# Design review of a minibinder against a Clostridia DUF1273 family protein

This site on a DUF1273 family protein from Clostridia poses a mixed chemical problem. A strand edge offers backbone hydrogen bonds, while aromatic side chains lie among charged ones that are costly to strip of water. All structures and binding effects described here come from computation, with none measured experimentally.

Target sequence: MTEKRCCFAGHKDIYRDVRLQKFLYDKCEKLIIEKNVKFFWIGNYGSFDALAARTVRKLKEKYPYIKLELILPYITKSIRDYKEMFYKNYDTITIANMPEHTPVKFRILKCNQYMVDCFDYLIAYVNRSFGGAAKTLEYAKRKTKIKIFNFGSIFP

Starting 91-residue minibinder: MVKKEKELSNGDKLKVIADDDEKNPALIVISSVKSPLPSETVKLTGEDGKEKVSFNFGPNGETIVKNAKLTEKELEKVAEQIAKKVDEALK

Here is the predicted structure of the unmutated complex.
């Protein structure tokens, strides 16, 4: 069975809801067990990304073979300065090399589009029509490969 | 620390590094290929049949795989697998 990949996209500021935490855990666990999802890719852009990363780390306690992979749109000096923190929190760290002088906002958009283009599942938290997560979700809806589950359609 | 370099069919370079730091061993993959690549899983299985590394290879840049302590022979196998996948993607 081919090992599958799940990525995440959500608003930078989310309403903390205990039900969201449980639904996210249950959905990720179902993907692990039923769909052979092994790899979870996450950015470092806000509250939903943080919740998703914590959820995957909790699931690693039960499924130690799954991988939490960080993808960043380009290097600053932060990975060099904080190597031990990244080693503790992630299994793999990728710094995507975008064209030189690409504005930061555009690099983030391109990194999110890469995740959507290459991955099997998107778990989203989008309940507004604006912002980077909304743009990522709209991009994903135009693709036929990736399967989408949006918690933002359930929670306010 | 052991380094391997592969030249790709288009002249670009692939570098792989086995950082054998006792505390924080790592595999580091550095690619200069400019085009977006399909993401592929790179795996190395040890002689006991257990997975030694498994990570996603995709865009250009630097990928650091935590807790990957590889011998020189194992590093060469990983480098060959990645180089083959990249050359296929460039066609």
């Amino acid at each position: 069975m081919t090992e599958k990949r799940c990525c995440f996209a959500g608003h930078k500021d989310i309403y903390r809801d205990v039900r969201l935490q449980k639904f996210l855990y249950d959905k990720c666990e179902k993907l692990i067990i039923e769909k052979n999802v092994k790899f979870f890719w996450i950015g470092n852009y806000g509250s939903f990304d943080a919740l998703a990363a914590r959820t995957v780390r909790k699931l690693k306690e039960k499924y130690p073979y799954i991988k939490l992979e960080l993808i960043l749109p380009y290097i600053t000096k932060s990975i060099r300065d904080y190597k031990e923190m990244f080693y503790k929190n992630y299994d793999t760290i990728t710094i995507a090399n975008m064209p030189e002088h690409t504005p930061v906002k555009f690099r983030i958009l391109k990194c999110n589009q890469y995740m959507v283009d290459c991955f099997d599942y998107l778990i989203a938290y989008v309940n507004r029509s604006f912002g980077g997560a909304a743009k990522t979700l709209e991009y994903a809806k135009r693709k036929t490969k990736i399967k989408i589950f949006n918690f933002g359609s359930i929670f306010p | 620390m052991v380094k391997k370099e592969k030249e790709l069919s288009n002249g670009d370079k692939l570098k792989v590094i086995a950082d054998d730091d006792e505390k924080n061993p790592a595999l580091i993959v550095i690619s200069s290929v400019k085009s977006p690549l399909p993401s592929e899983t790179v795996k190395l299985t040890g002689e006991d049949g257990k997975e030694k590394v498994s990570f996603n290879f995709g865009p250009n840049g630097e990928t650091i795989v935590k807790n990957a302590k590889l011998t020189e022979k194992e590093l060469e196998k990983v480098a060959e697998q990645i180089a083959k996948k990249v050359d296929e993607a460039l066609k």

Substitutions are always in the binder. Each design is compared with the parent sequence, meaning the best one so far.

1. E62V alters a strand 6 residue whose backbone pairs with target I95. It is expected to reduce affinity sharply, and no reliable complex emerges. Valine usually suits strands, so the backbone contact does not explain this; branching at the beta carbon may fit poorly here.

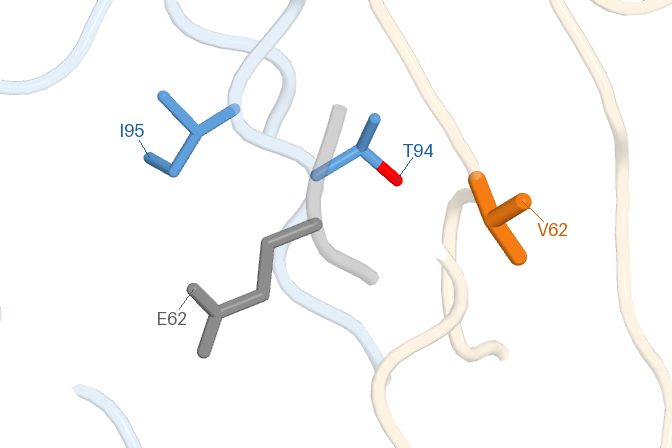
E62V overlaid on the parent pose near target T94 and I95, with the old side chain gray, the new one orange and target residues blue. Here and below, any dashes link polar atoms that lie close in one sampled model; a bond that most other predictions lack is treated as absent in the text.

2. In D19E/K23N/E40G/N56Q, binder D19 starts in a salt bridge with target K83, while K23 and E40 graze the target. Binder N56, on strand 5, hydrogen-bonds to target R5 and E69 and lies against F39 and W41. The set is predicted to be deleterious. Its binding mode is uncertain, though glycine may weaken strand 4 and glutamine may overshoot asparagine's partners.

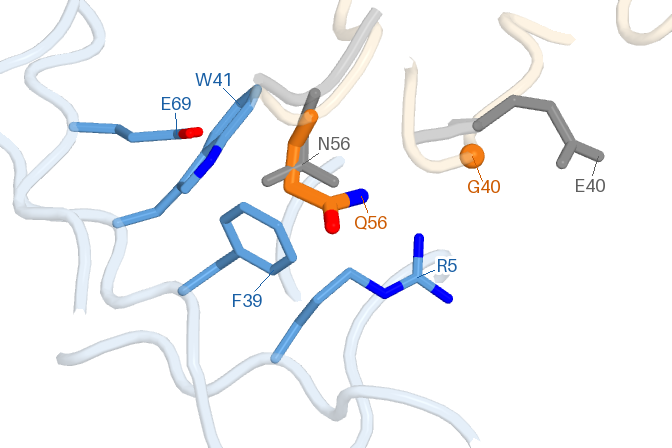
N56Q and E40G with target R5, F39, W41 and E69.

3. F55V/T63L replaces a strand 5 phenylalanine at the interface margin and a strand 6 threonine that hydrogen-bonds to target T94. A large reduction in affinity is expected. The binder cannot be placed reliably, perhaps because it loses the threonine hydroxyl or the ring's support for its fold.

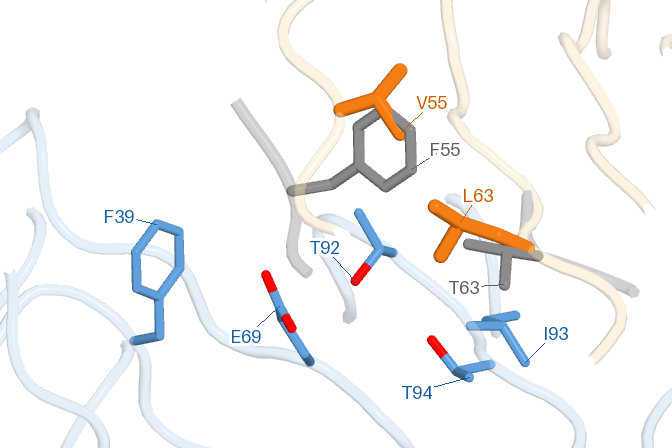
T63L and F55V with target F39, E69, T92, I93 and T94.

4. S39V changes a loop serine that hydrogen-bonds to target R5 and touches C118. It is expected to enhance affinity and enters the parent sequence. Valine nestles among target R5, W41, Y114 and C118, while binder T41 gains a hydrogen bond to that arginine and binder L37 a backbone bond to target Y114. Covering this largely nonpolar patch probably outweighs the lost hydroxyl.

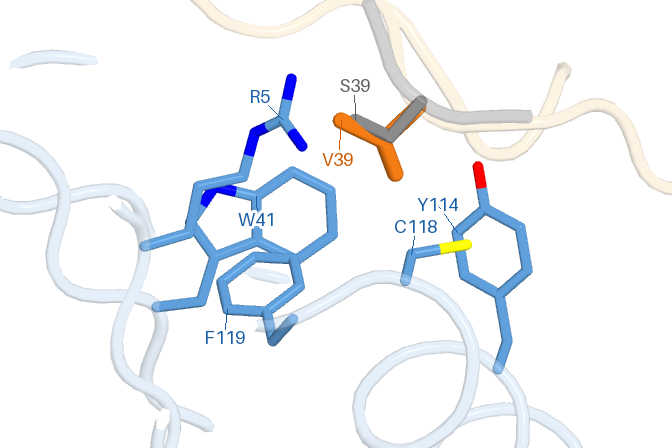
S39V with target R5, W41, Y114, C118 and F119.

5. P36F replaces a loop proline that only brushes target Y114. The substitution is predicted to be neutral and is not kept. The ring reaches target A96, M98, K110, C111 and Y114, but losing proline's rigidity may offset the added contact.

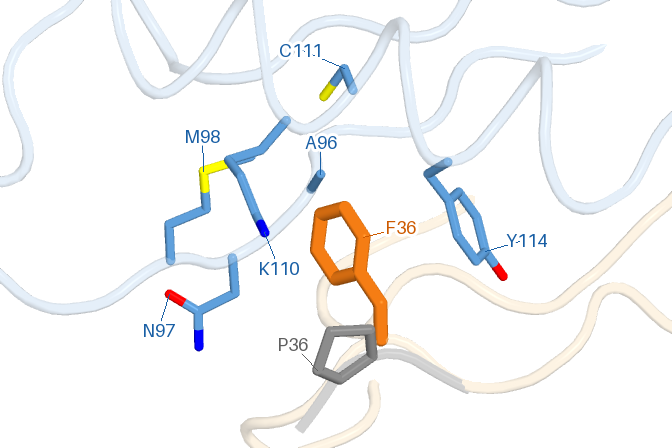
P36F with target A96, M98, K110, C111 and Y114.

6. V39L/E40K enlarges the valine lying against target R5, W41, Y114 and C118, and reverses a charge marginally near that arginine. Affinity is expected to stay about level, so the parent sequence stands. Leucine keeps those partners and adds target F119, while lysine remains peripheral. The patch seems to accept either aliphatic size.

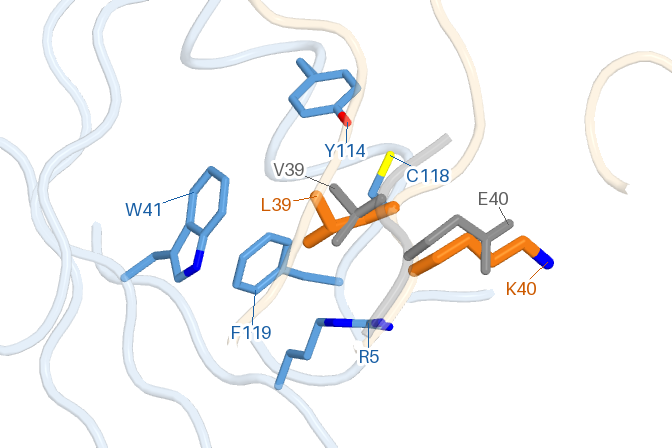
V39L and E40K with target R5, W41, Y114, C118 and F119.

7. P59T/T63E changes a loop proline resting on target W41, T94, A96 and Y114, and the threonine bonded to target T94. The pair is predicted to be strongly deleterious. No dependable pose results; a looser loop or a lost hydrogen bond could be responsible.

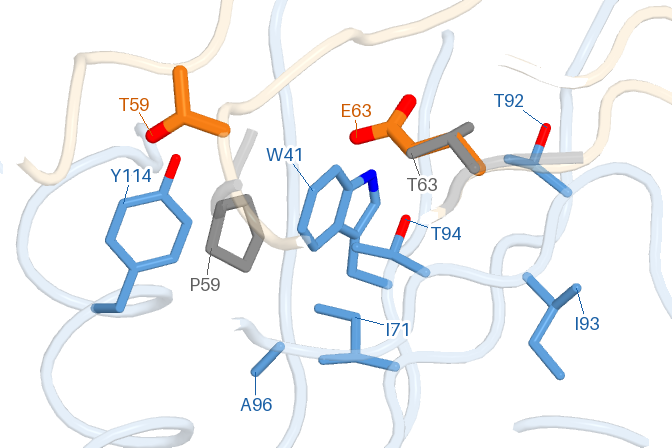
P59T and T63E with target W41, T92, T94, A96 and Y114.

8. D19E/L37I/N56L/E62L involves binder D19, now without a steady partner, and L37 and E62, whose backbones bond to target Y114 and I95 respectively. Binder N56 hydrogen-bonds to target R5 and E69 beside F39 and W41. Predicted to be beneficial, this design becomes the parent sequence. Binder L56 keeps the backbone bond to target E69 and contacts R5, F39, W41 and F119, while binder L62 adds packing against target I95. Greater nonpolar burial is a plausible reason, although no substitution is isolated.

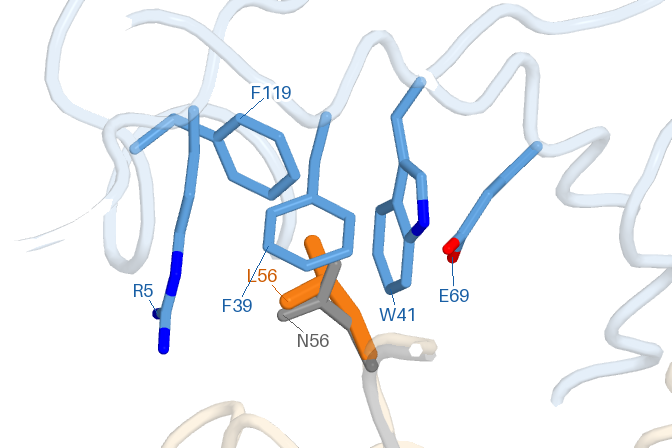
N56L with target R5, F39, W41, E69 and F119.

9. P25L/K43F/L56N/K66R alters a loop proline with no steady contact, the lysine paired with target E3, the leucine on the aromatic patch, and a strand 6 lysine against target Y87 and D91. It is expected to reduce affinity greatly. Binder F43 cannot form the salt bridge, and N56 regains hydrogen bonds but loses packing against target R5, W41 and F119. Both losses may matter, whereas binder R66 preserves most contacts.

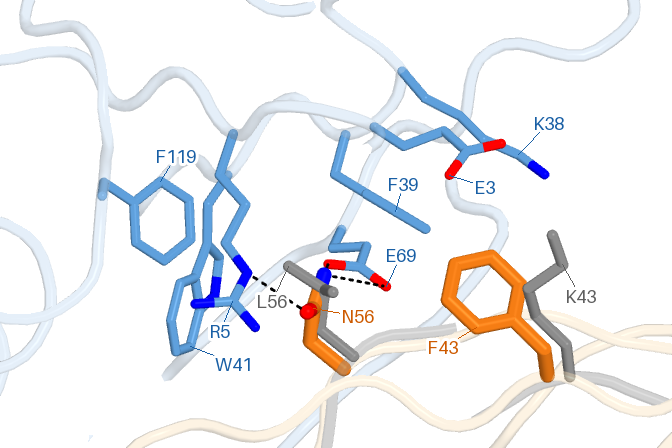
L56N and K43F with target E3, R5, F39, W41, E69 and F119.

10. F55V/P59E/L62I/K66F changes the marginal phenylalanine, the proline on target A96 and Y114, the leucine on target I95, and the lysine bonded to the backbone of target Y87 and Y90. The predicted effect is severely deleterious. Without a trustworthy complex the cause is unclear, but charge beside a nonpolar surface and loss of lysine's hydrogen bonds are candidates.

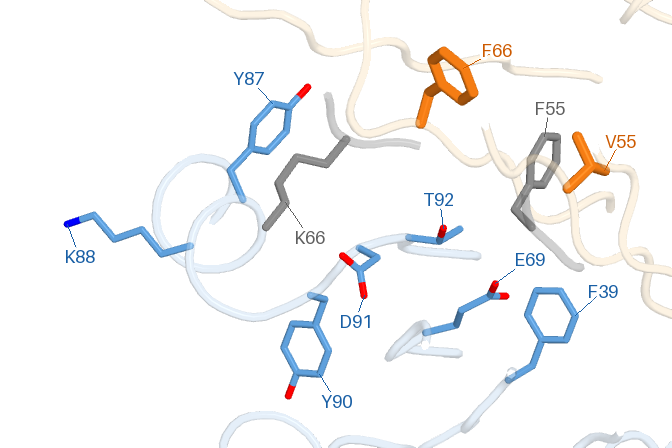
K66F and F55V overlaid on the parent pose near target F39, E69, Y87, Y90 and D91.

11. G58V/P59L/L62Y/V65Q replaces a loop glycine skimming target Y114, the proline on target A96 and Y114, the leucine on target I95, and a valine just reaching target D91 and T92. Reduced affinity is expected. Binder V58 meets target W41, but L59 has no steady partner and Y62 keeps only its backbone pairing. Binder V39 and L56 also shed contacts, suggesting that the disturbance spreads.

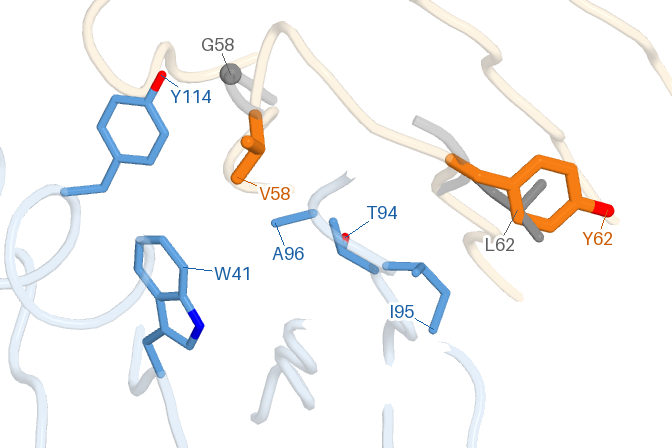
L62Y and G58V with target W41, T94, I95, A96 and Y114.

12. P25L/P38E/K43H/L56R changes two loop prolines with little or no target contact, the lysine paired with target E3, and the leucine covering target F39 and W41. It is predicted to be highly deleterious, and the binding mode is unresolved. Arginine on an aromatic patch beside target R5 may be costly, as may weakening the salt bridge.

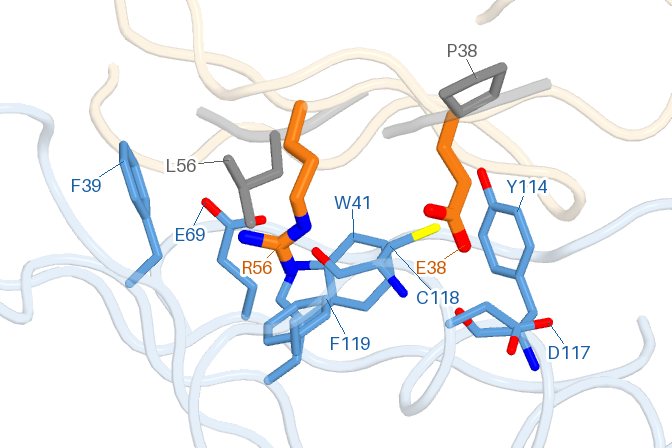
L56R and P38E overlaid on the parent pose near target F39, W41, E69, Y114 and C118.

13. I37L restores the starting residue at a loop position whose backbone bonds to target Y114. Affinity is expected to fall steeply, with no reliable pose. The contacts do not explain this, since leucine makes the same bond in an earlier parent sequence. The preference may depend on the substitutions adopted alongside isoleucine.

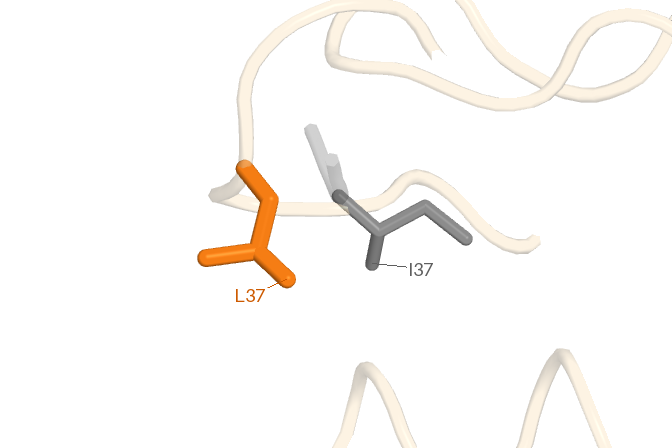
I37L overlaid on the parent pose, with no target residue close enough to draw.

14. P36F/G58I replaces a proline now resting against target Y114 and the glycine that skims the same ring. The pair is predicted to be beneficial and is carried forward. Binder I58 covers target W41, T94, A96 and Y114, binder L62 and I64 gain target I79, and binder F36 has no steady contact. Filling the space beside glycine may explain the gain, though neither substitution is tested alone in this parent sequence.

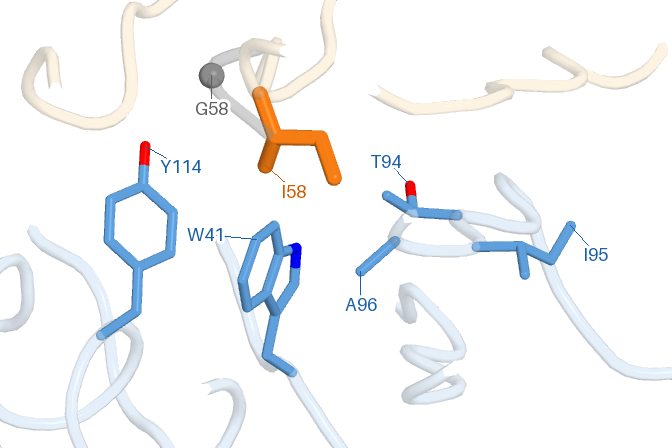
G58I with target W41, T94, I95, A96 and Y114.

15. E40I/K43R/F55Y/I58R alters two marginal residues, the lysine paired with target E3, and the isoleucine on target W41, T94, A96 and Y114. The set is predicted to be neutral and is not adopted. Binder R43 keeps the salt bridge, R58 keeps isoleucine's partners, and Y55 settles against target T92. Arginine's aliphatic stem may stand in for isoleucine.

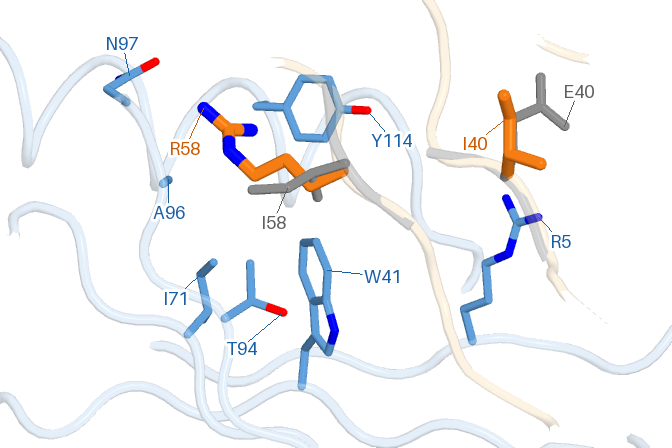
I58R and E40I with target R5, W41, T94, A96 and Y114.

The best sequence overall is design 14, which carries D19E/P36F/L37I/S39V/N56L/G58I/E62L. Its interface is modelled with confidence, and it is expected to enhance affinity greatly over the start.

Final sequence: MVKKEKELSNGDKLKVIAEDDEKNPALIVISSVKSFIPVETVKLTGEDGKEKVSFLFIPNGLTIVKNAKLTEKELEKVAEQIAKKVDEALK

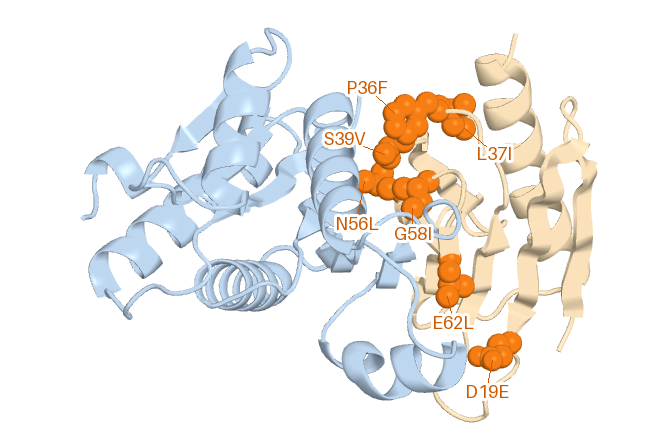
The final complex, with the target pale blue, the binder pale orange and side chains that differ from the start as orange spheres.

The predictions favor backbone pairing along the target's strand edge, reinforced by nonpolar packing. Binder N60, L62, I64 and K66 pair with target N97, I95, I93 and D91 respectively. Around target W41, the preferred binder residues are valine or leucine at 39, leucine at 56, and a side chain with aliphatic reach at 58, such as isoleucine or possibly arginine. At the rim, the favored design keeps a positive residue at binder 43 for target E3, acids at binder 19 and 21 for target K83, and a hydrogen-bond donor at binder 66.

The clearest substitutions to avoid, each predicted to be deleterious alone, are valine at binder 62 and, in the later background, leucine at 37. Replacing binder P59 or T63, shrinking F55, or exchanging L56 for a polar residue also looks unfavorable, although that evidence comes only from combined substitutions.